Engineer: The target is an SCP2 domain-containing protein: MSEMTSIEISAEVRDRLNHLRVHPRETYSDLLSRLASRVQTEQPSWRVPLIYVRIQGTIRELERPIEISIEMDGEEYILYNHEYRLLAAAPDLSQGLKDIVDEFEENWDDFVLQDESTLLAGALELKEKLLSLLPGEA

The starting minibinder is: MRITVEREDFREFRRVLRRAVWNSAPTPEEAEELEDVLFEANRIASRAVVEGDTIYFYDRDGEYLGRVEIPFSDAEREILEAIARRRR

Co-folded model of the target and the binder:
């Protein structure tokens, strides 16, 4: 173990930090740096509105924006909306948003453009939710 | 058979999972509950291992997160194998 500076911590805190080590030679400095990085990625998620999507190759404006939550996991951004089953992981937000739009288009193809006779009742609910975002779509 | 799916392939993986859930769940409520579990697993995990009808999820640090059983059709198994082949 090496120390560049010193800090005073209780034995209880020290024992908790020891349980979080990933190997015996990890210094407290390395451990605290890793934990600080995790706290930064666990900051309250940012939310951005998704206003434009693509269906069948055509850009459409949604009847109402849907909220995309953004979190960090390591060096990747995790973008998601649970209600519309959208999820992407990407090294930057621009790519992540493109991936979200791609998945929206895929969900449209898989649930809205399918014949209702081929969908289970739960899939019909997702179809109805998607159609509510683009009510003029035929 | 046993395949590993990495997070960068999770979008295609989730399309297969969604199809499998909707083909096998007996009610909309059960399908939605299973989809919720799978959505959260895919949000948290960075790796999934499919063995037979069981999916094991792991985070970035290799910590086991849990498992889900999904009865895959033969067509779905072929798609899963294709995803895995792209990994070499």
């Amino acid at each position: 173990m090496s120390e560049m500076t010193s800090i005073e911590i209780s034995a209880e805190v020290r024992d908790r930090l020891n349980h979080l080590r990933v190997h015996p030679r990890e210094t407290y400095s390395d451990l605290l740096s890793r934990l600080a990085s995790r706290v930064q990625t666990e900051q309250p998620s940012w939310r951005v509105p998704l206003i434009y999507v693509r269906i069948q190759g055509t850009i459409r404006e949604l009847e109402r924006p849907i909220e995309i939550s953004i979190e960090m996991d390591g060096e990747e951004y995790i973008l998601y909306n649970h209600e519309y089953r959208l999820l992407a992981a990407a090294p930057d937000l621009s790519q992540g948003l493109k991936d979200i739009v791609d998945e929206f288009e895929e969900n449209w193809d898989d649930f809205v453009l399918q014949d209702e006779s081929t969908l289970l009742a739960g899939a019909l609910e997702l179809k109805e939710k998607l159609l509510s975002l683009l009510p003029g779509e035929a | 058979m046993r395949i590993t799916v990495e997070r960068e392939d999770f979008r295609e993986f989730r399309r297969v999972l969604r199809r499998a859930v909707w083909n096998s769940a007996p009610t909309p409520e059960e399908a939605e509950e299973l989809e919720d579990v799978l959505f959260e697993a895919n949000r948290i995990a960075s790796r999934a291992v499919v063995e037979g009808d069981t999916i094991y999820f792991y985070d970035r640090d290799g910590e086991y997160l849990g498992r889900v059983e999904i009865p895959f059709s033969d067509a779905e198994r072929e798609i899963l194998e294709a995803i895995a082949r792209r990994r070499r």

What is the site like?

Analyst: It is largely acidic. Binder Arg11, Arg14 and Arg15 face target Asp102, Glu103, Glu106 and Asp110, while binder Trp22 and Phe39 cover less polar patches. All structures and binding outcomes here are computed, not measured.

Engineer: Is binder substitution W22Y predicted to improve on the start?

Analyst: Yes, an improvement, and it becomes the working design. On the binder's first helix, Tyr22 keeps tryptophan's contacts with target Phe111, Gly122 and Ala123 but trades Leu120 for Leu126. Binder Pro28 also gains packing, so the smaller ring may allow a closer fit.

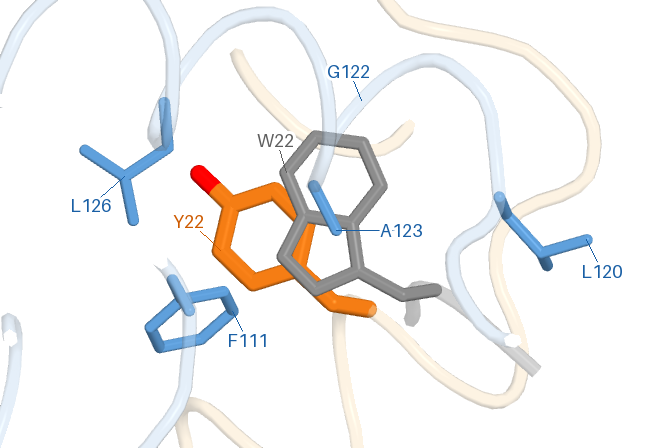
W22Y, old side chain gray and new orange, with target Phe111, Leu120 and Leu126 in blue. In every panel, a dashed line is a polar contact in that particular model; the text counts only contacts that most of the models share.

Engineer: Do R14Y, N23F and F39S together weaken binding?

Analyst: Yes, predicted binding is far weaker, with no reliable placement. Binder Arg14 had held target Leu87 and Glu103, Asn23 had grazed target Leu120, and second-helix Phe39 had covered target Tyr80, His82 and Arg85 through Leu87. Lost charge and packing may both matter.

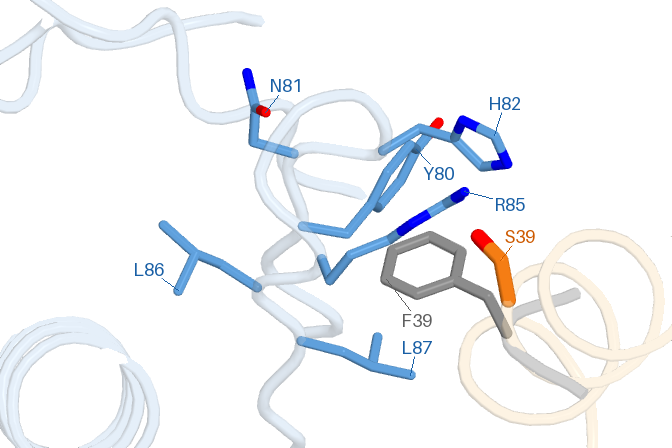
F39S, overlaid on the earlier pose, with target Tyr80, His82 and Leu87.

Engineer: Is combining R7H, Y22M and D36E deleterious?

Analyst: Yes, severely so in the prediction, which finds no convincing pose. The binder's loop residue Arg7 had paired with target Asp73 and Glu76, and its Asp36 with target His82 and Arg85. With the Tyr22 ring also gone, the blame cannot be divided.

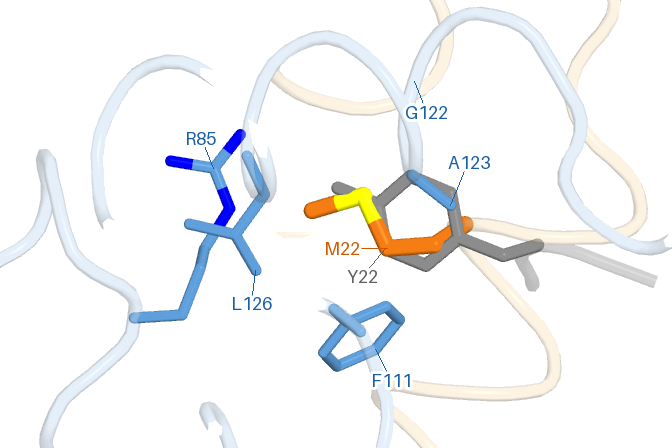
Y22M with target Phe111, Ala123 and Leu126.

Engineer: Would Y22L, Y64F and D74E make a stronger or weaker candidate?

Analyst: Weaker, the prediction suggests. Binder Leu22 leaves the target's Phe111 patch for Leu120, and the pose moves. Binder positions 64 and 74 make no lasting target contact, so leucine is the likeliest cause.

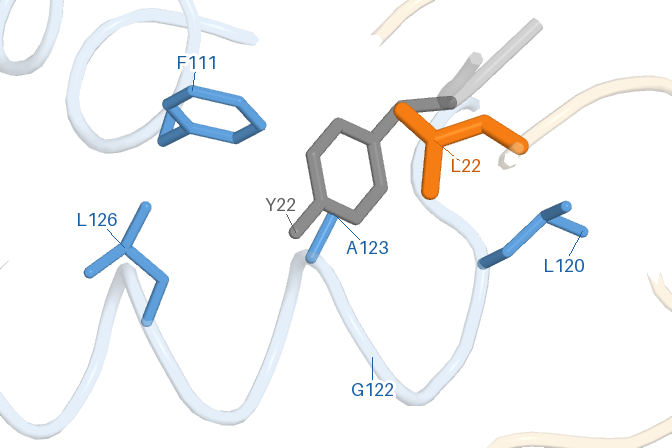
Y22L with target Phe111, Leu120 and Leu126.

Engineer: Is E32R predicted to improve on the working design?

Analyst: No, roughly equal, so it is not kept. On the binder's second helix, Glu32 only brushes target Arg85. Arginine forms a salt bridge with target Glu125, but binder Pro28 loses its packing there, perhaps cancelling the gain.

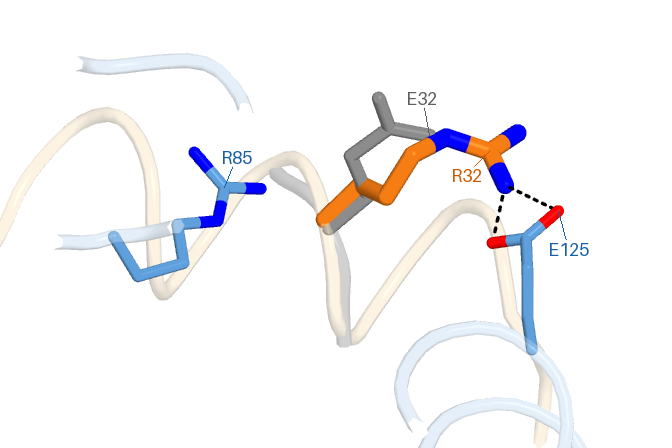
E32R with target Arg85 and Glu125.

Engineer: Does R14K make this a weaker binder?

Analyst: Yes, weaker as modelled. Lysine preserves the salt bridge to target Glu103 and the hydrogen bond to the Leu87 backbone, but no longer rests against Leu87. Binder Arg7 and Arg11 lose contacts too. Arginine's broad, flat tip seems to offer more than charge.

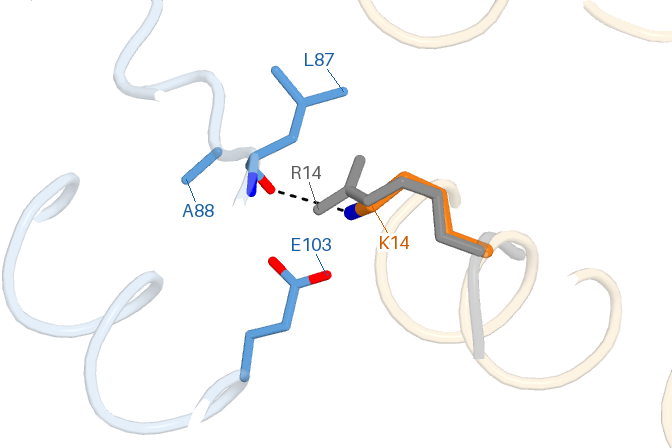
R14K with target Leu87 and Glu103.

Engineer: Is R7Y deleterious to binding?

Analyst: Yes, it is predicted to be. Tyrosine touches and hydrogen-bonds to target Glu76, but gives up arginine's salt bridges to Asp73 and Glu76 and its packing against Ala89. A neutral ring probably serves this acidic pair poorly.

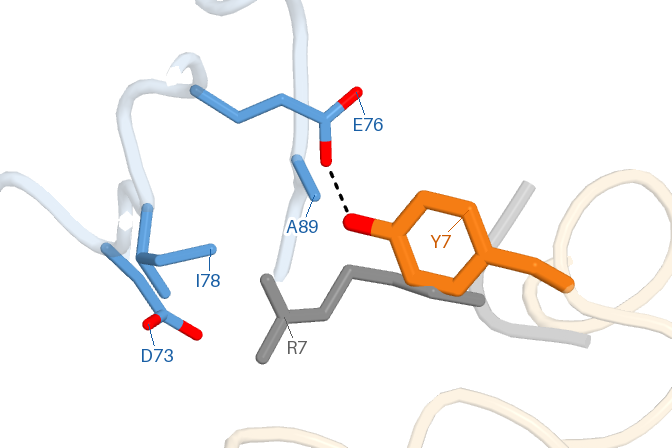
R7Y with target Asp73, Glu76 and Ala89.

Engineer: Would S46A be stronger or weaker?

Analyst: Neither; predicted binding is equivalent, and serine stays. This binder strand residue only skims target Asp73, so alanine presumably gives up little by losing that touch.

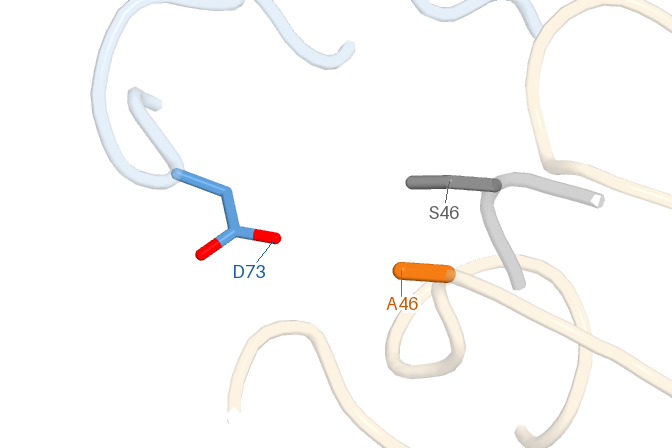
S46A with target Asp73.

Engineer: Are R7K, N42S and Y64F a predicted improvement?

Analyst: No, a step backward. Binder Lys7 pairs with target Glu76 but misses Asp73 and Ala89. Binder position 42 still grazes target Leu87, and 64 remains off the interface. That points to lysine's shorter reach, though this trial does not isolate it.

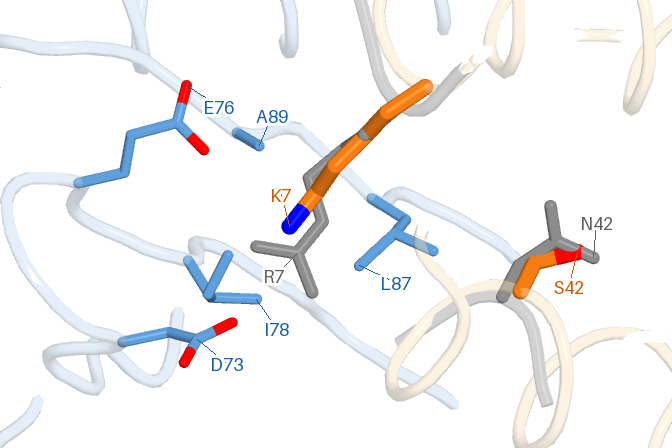
R7K and N42S with target Asp73, Glu76 and Leu87.

Engineer: Do R11M, A25S and E32D weaken binding?

Analyst: Yes, computed binding is far weaker. On the binder's first helix, Met11 lies against target Asp99, Asp102 and Glu103 without arginine's salt bridges to Asp102 and Glu106, plausibly the main cost. Binder Asp32 pairs with target Arg85 as binder Glu35 loses that bridge, and sits near the like-charged target Glu125. Binder Ser25, like alanine, hardly reaches target Leu120.

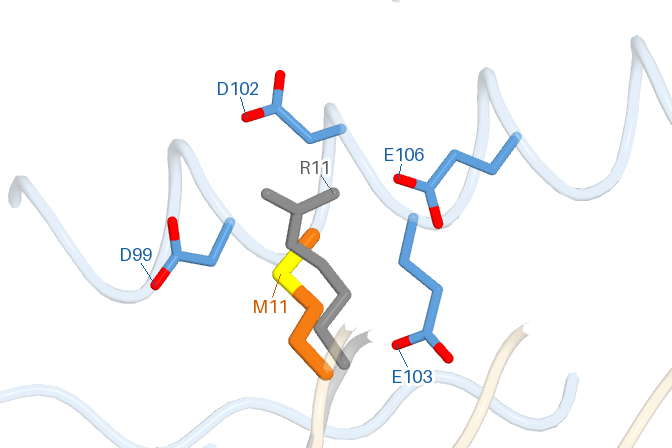
R11M with target Asp99, Asp102, Glu103 and Glu106.

Engineer: Is Y22L alone deleterious?

Analyst: Yes, deleterious in the prediction. Leucine again touches only target Leu120, abandoning Phe111, Gly122, Ala123 and Leu126. The binder shifts, and its Arg15 and Arg18 lose contacts, suggesting that tyrosine helps seat the whole helix.

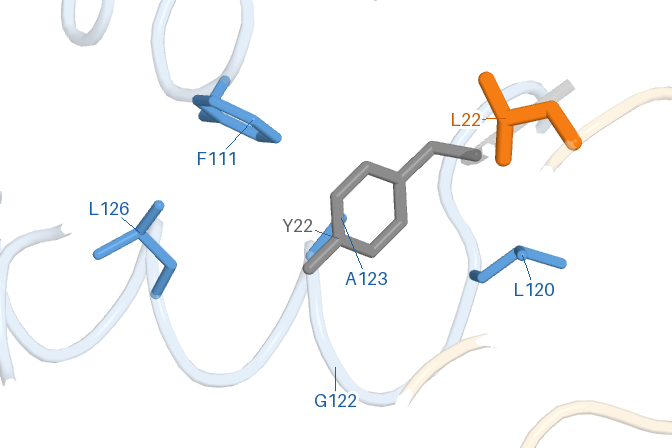
Y22L with target Phe111, Leu120 and Ala123.

Engineer: Would A25I, A75E and I79A make a stronger or weaker candidate?

Analyst: Stronger, by the prediction, and all three join Tyr22 in the working design. Binder loop position 25 still only brushes target Leu120, while 75 and 79, on the third helix, have no stable target contact before or after. Binder Glu32 gains a salt bridge to target Arg85, but the contacts do not clearly explain the improvement.

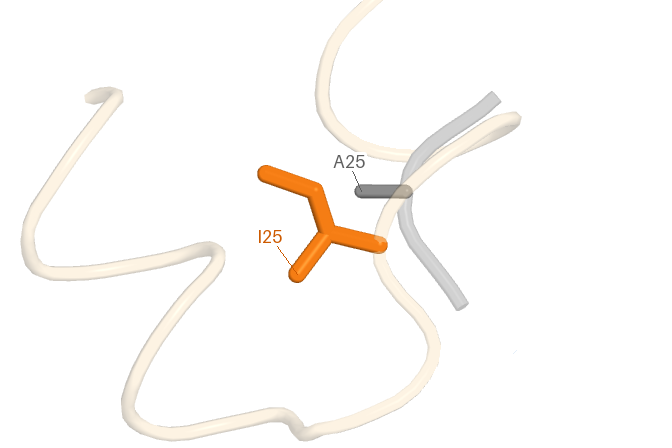
A25I, with no target residue close enough to be drawn.

Engineer: Is E32R a predicted improvement on this new background?

Analyst: No, roughly equal again, and glutamate stays. A salt bridge to target Arg85 is exchanged for one to Glu125, apparently an even trade.

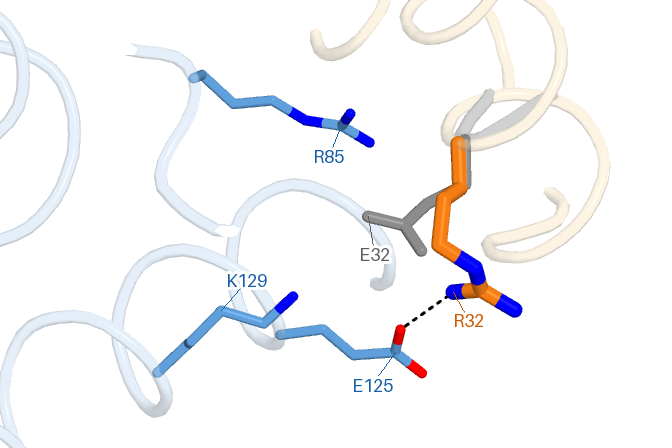
E32R with target Arg85, Glu125 and Lys129.

Engineer: Do R7L, E33D and E40M make a weaker binder?

Analyst: Yes, far weaker as modelled, without a dependable pose. Leucine cannot replace arginine's salt bridges to target Asp73 and Glu76. Binder Glu33 and Glu40 had no persistent target contacts, though changing them could affect the second helix.

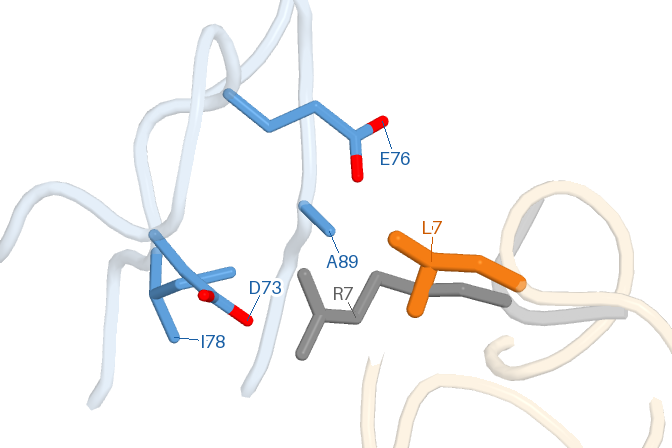
R7L, overlaid on the earlier pose, with target Asp73 and Glu76.

Engineer: Are Y22L, P28D and E32R deleterious together?

Analyst: Yes, the predicted loss is large. Binder Leu22 again trades the target's Phe111 patch for Leu120, and the pose shifts. On the second helix, binder Pro28 had touched target Ala121 and Glu125; aspartate touches Leu120 and Ala121 and hydrogen-bonds to the latter's backbone. Binder Arg32 switches to target Glu125. Leucine alone cost less on the earlier background, so losing proline may add to the harm.

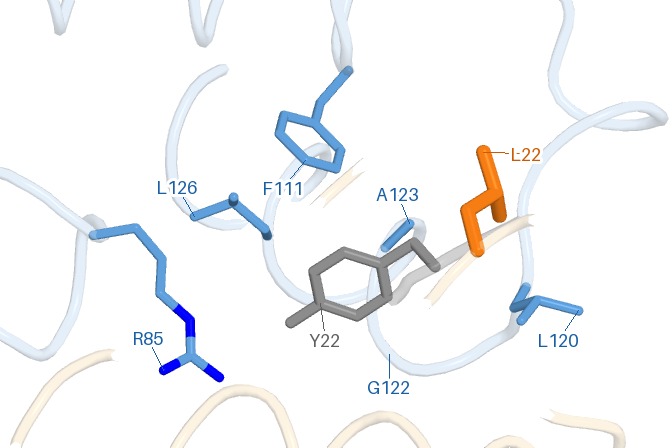
Y22L with target Arg85, Phe111 and Leu120.

Engineer: Would R7D, Y22H and R67L be stronger or weaker?

Analyst: Far weaker, the prediction indicates. Binder Asp7 loses hold of target Asp73 and Glu76, probably through repulsion. Binder His22 keeps target Phe111 but loses Gly122 and Ala123, and the pose moves. Binder strand position 67 stays off the interface. No single substitution can be blamed.

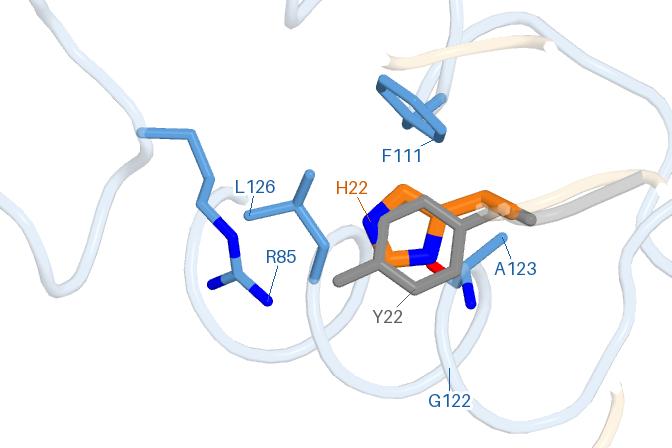
Y22H with target Phe111, Gly122 and Ala123.

Engineer: Which design comes out best?

Analyst: The one carrying W22Y, A25I, A75E and I79A, predicted to bind far better than the start: MRITVEREDFREFRRVLRRAVYNSIPTPEEAEELEDVLFEANRIASRAVVEGDTIYFYDRDGEYLGRVEIPFSDEEREALEAIARRRR

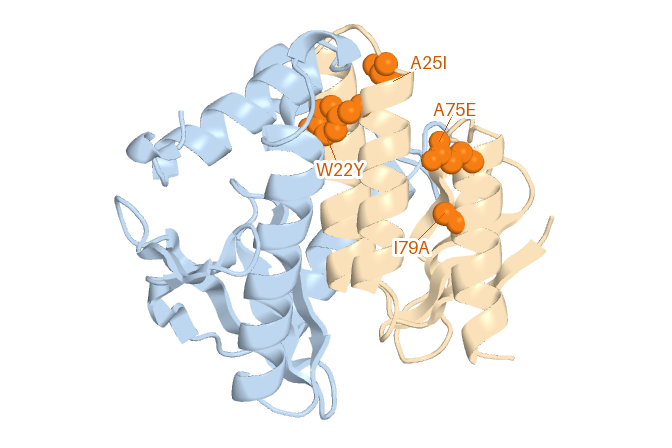
The final complex, target pale blue and binder pale orange, with side chains that differ from the start as orange spheres.

Engineer: What does this target want from a binder?

Analyst: The predictions favor arginines against its acidic surface: binder Arg7 for target Asp73 and Glu76, Arg11 for target Asp102 and Glu106, and Arg14 for target Glu103 and Leu87. They also favor tyrosine at binder position 22, over target Phe111. Binder Phe39 and Pro28 supply packing and Asp36 engages target His82 and Arg85, though none is varied alone. Binder Arg15, Arg18, Glu35, Arg43 and Arg60 add modelled salt bridges but are untested.

Binder position 32 tolerates glutamate or arginine, and 46 serine or alanine. Ile25, Glu75 and Ala79 are favored only as a set. The predictions discourage leucine at 22 and replacing the arginines at 7, 14 and probably 11; at 14, even lysine falls short.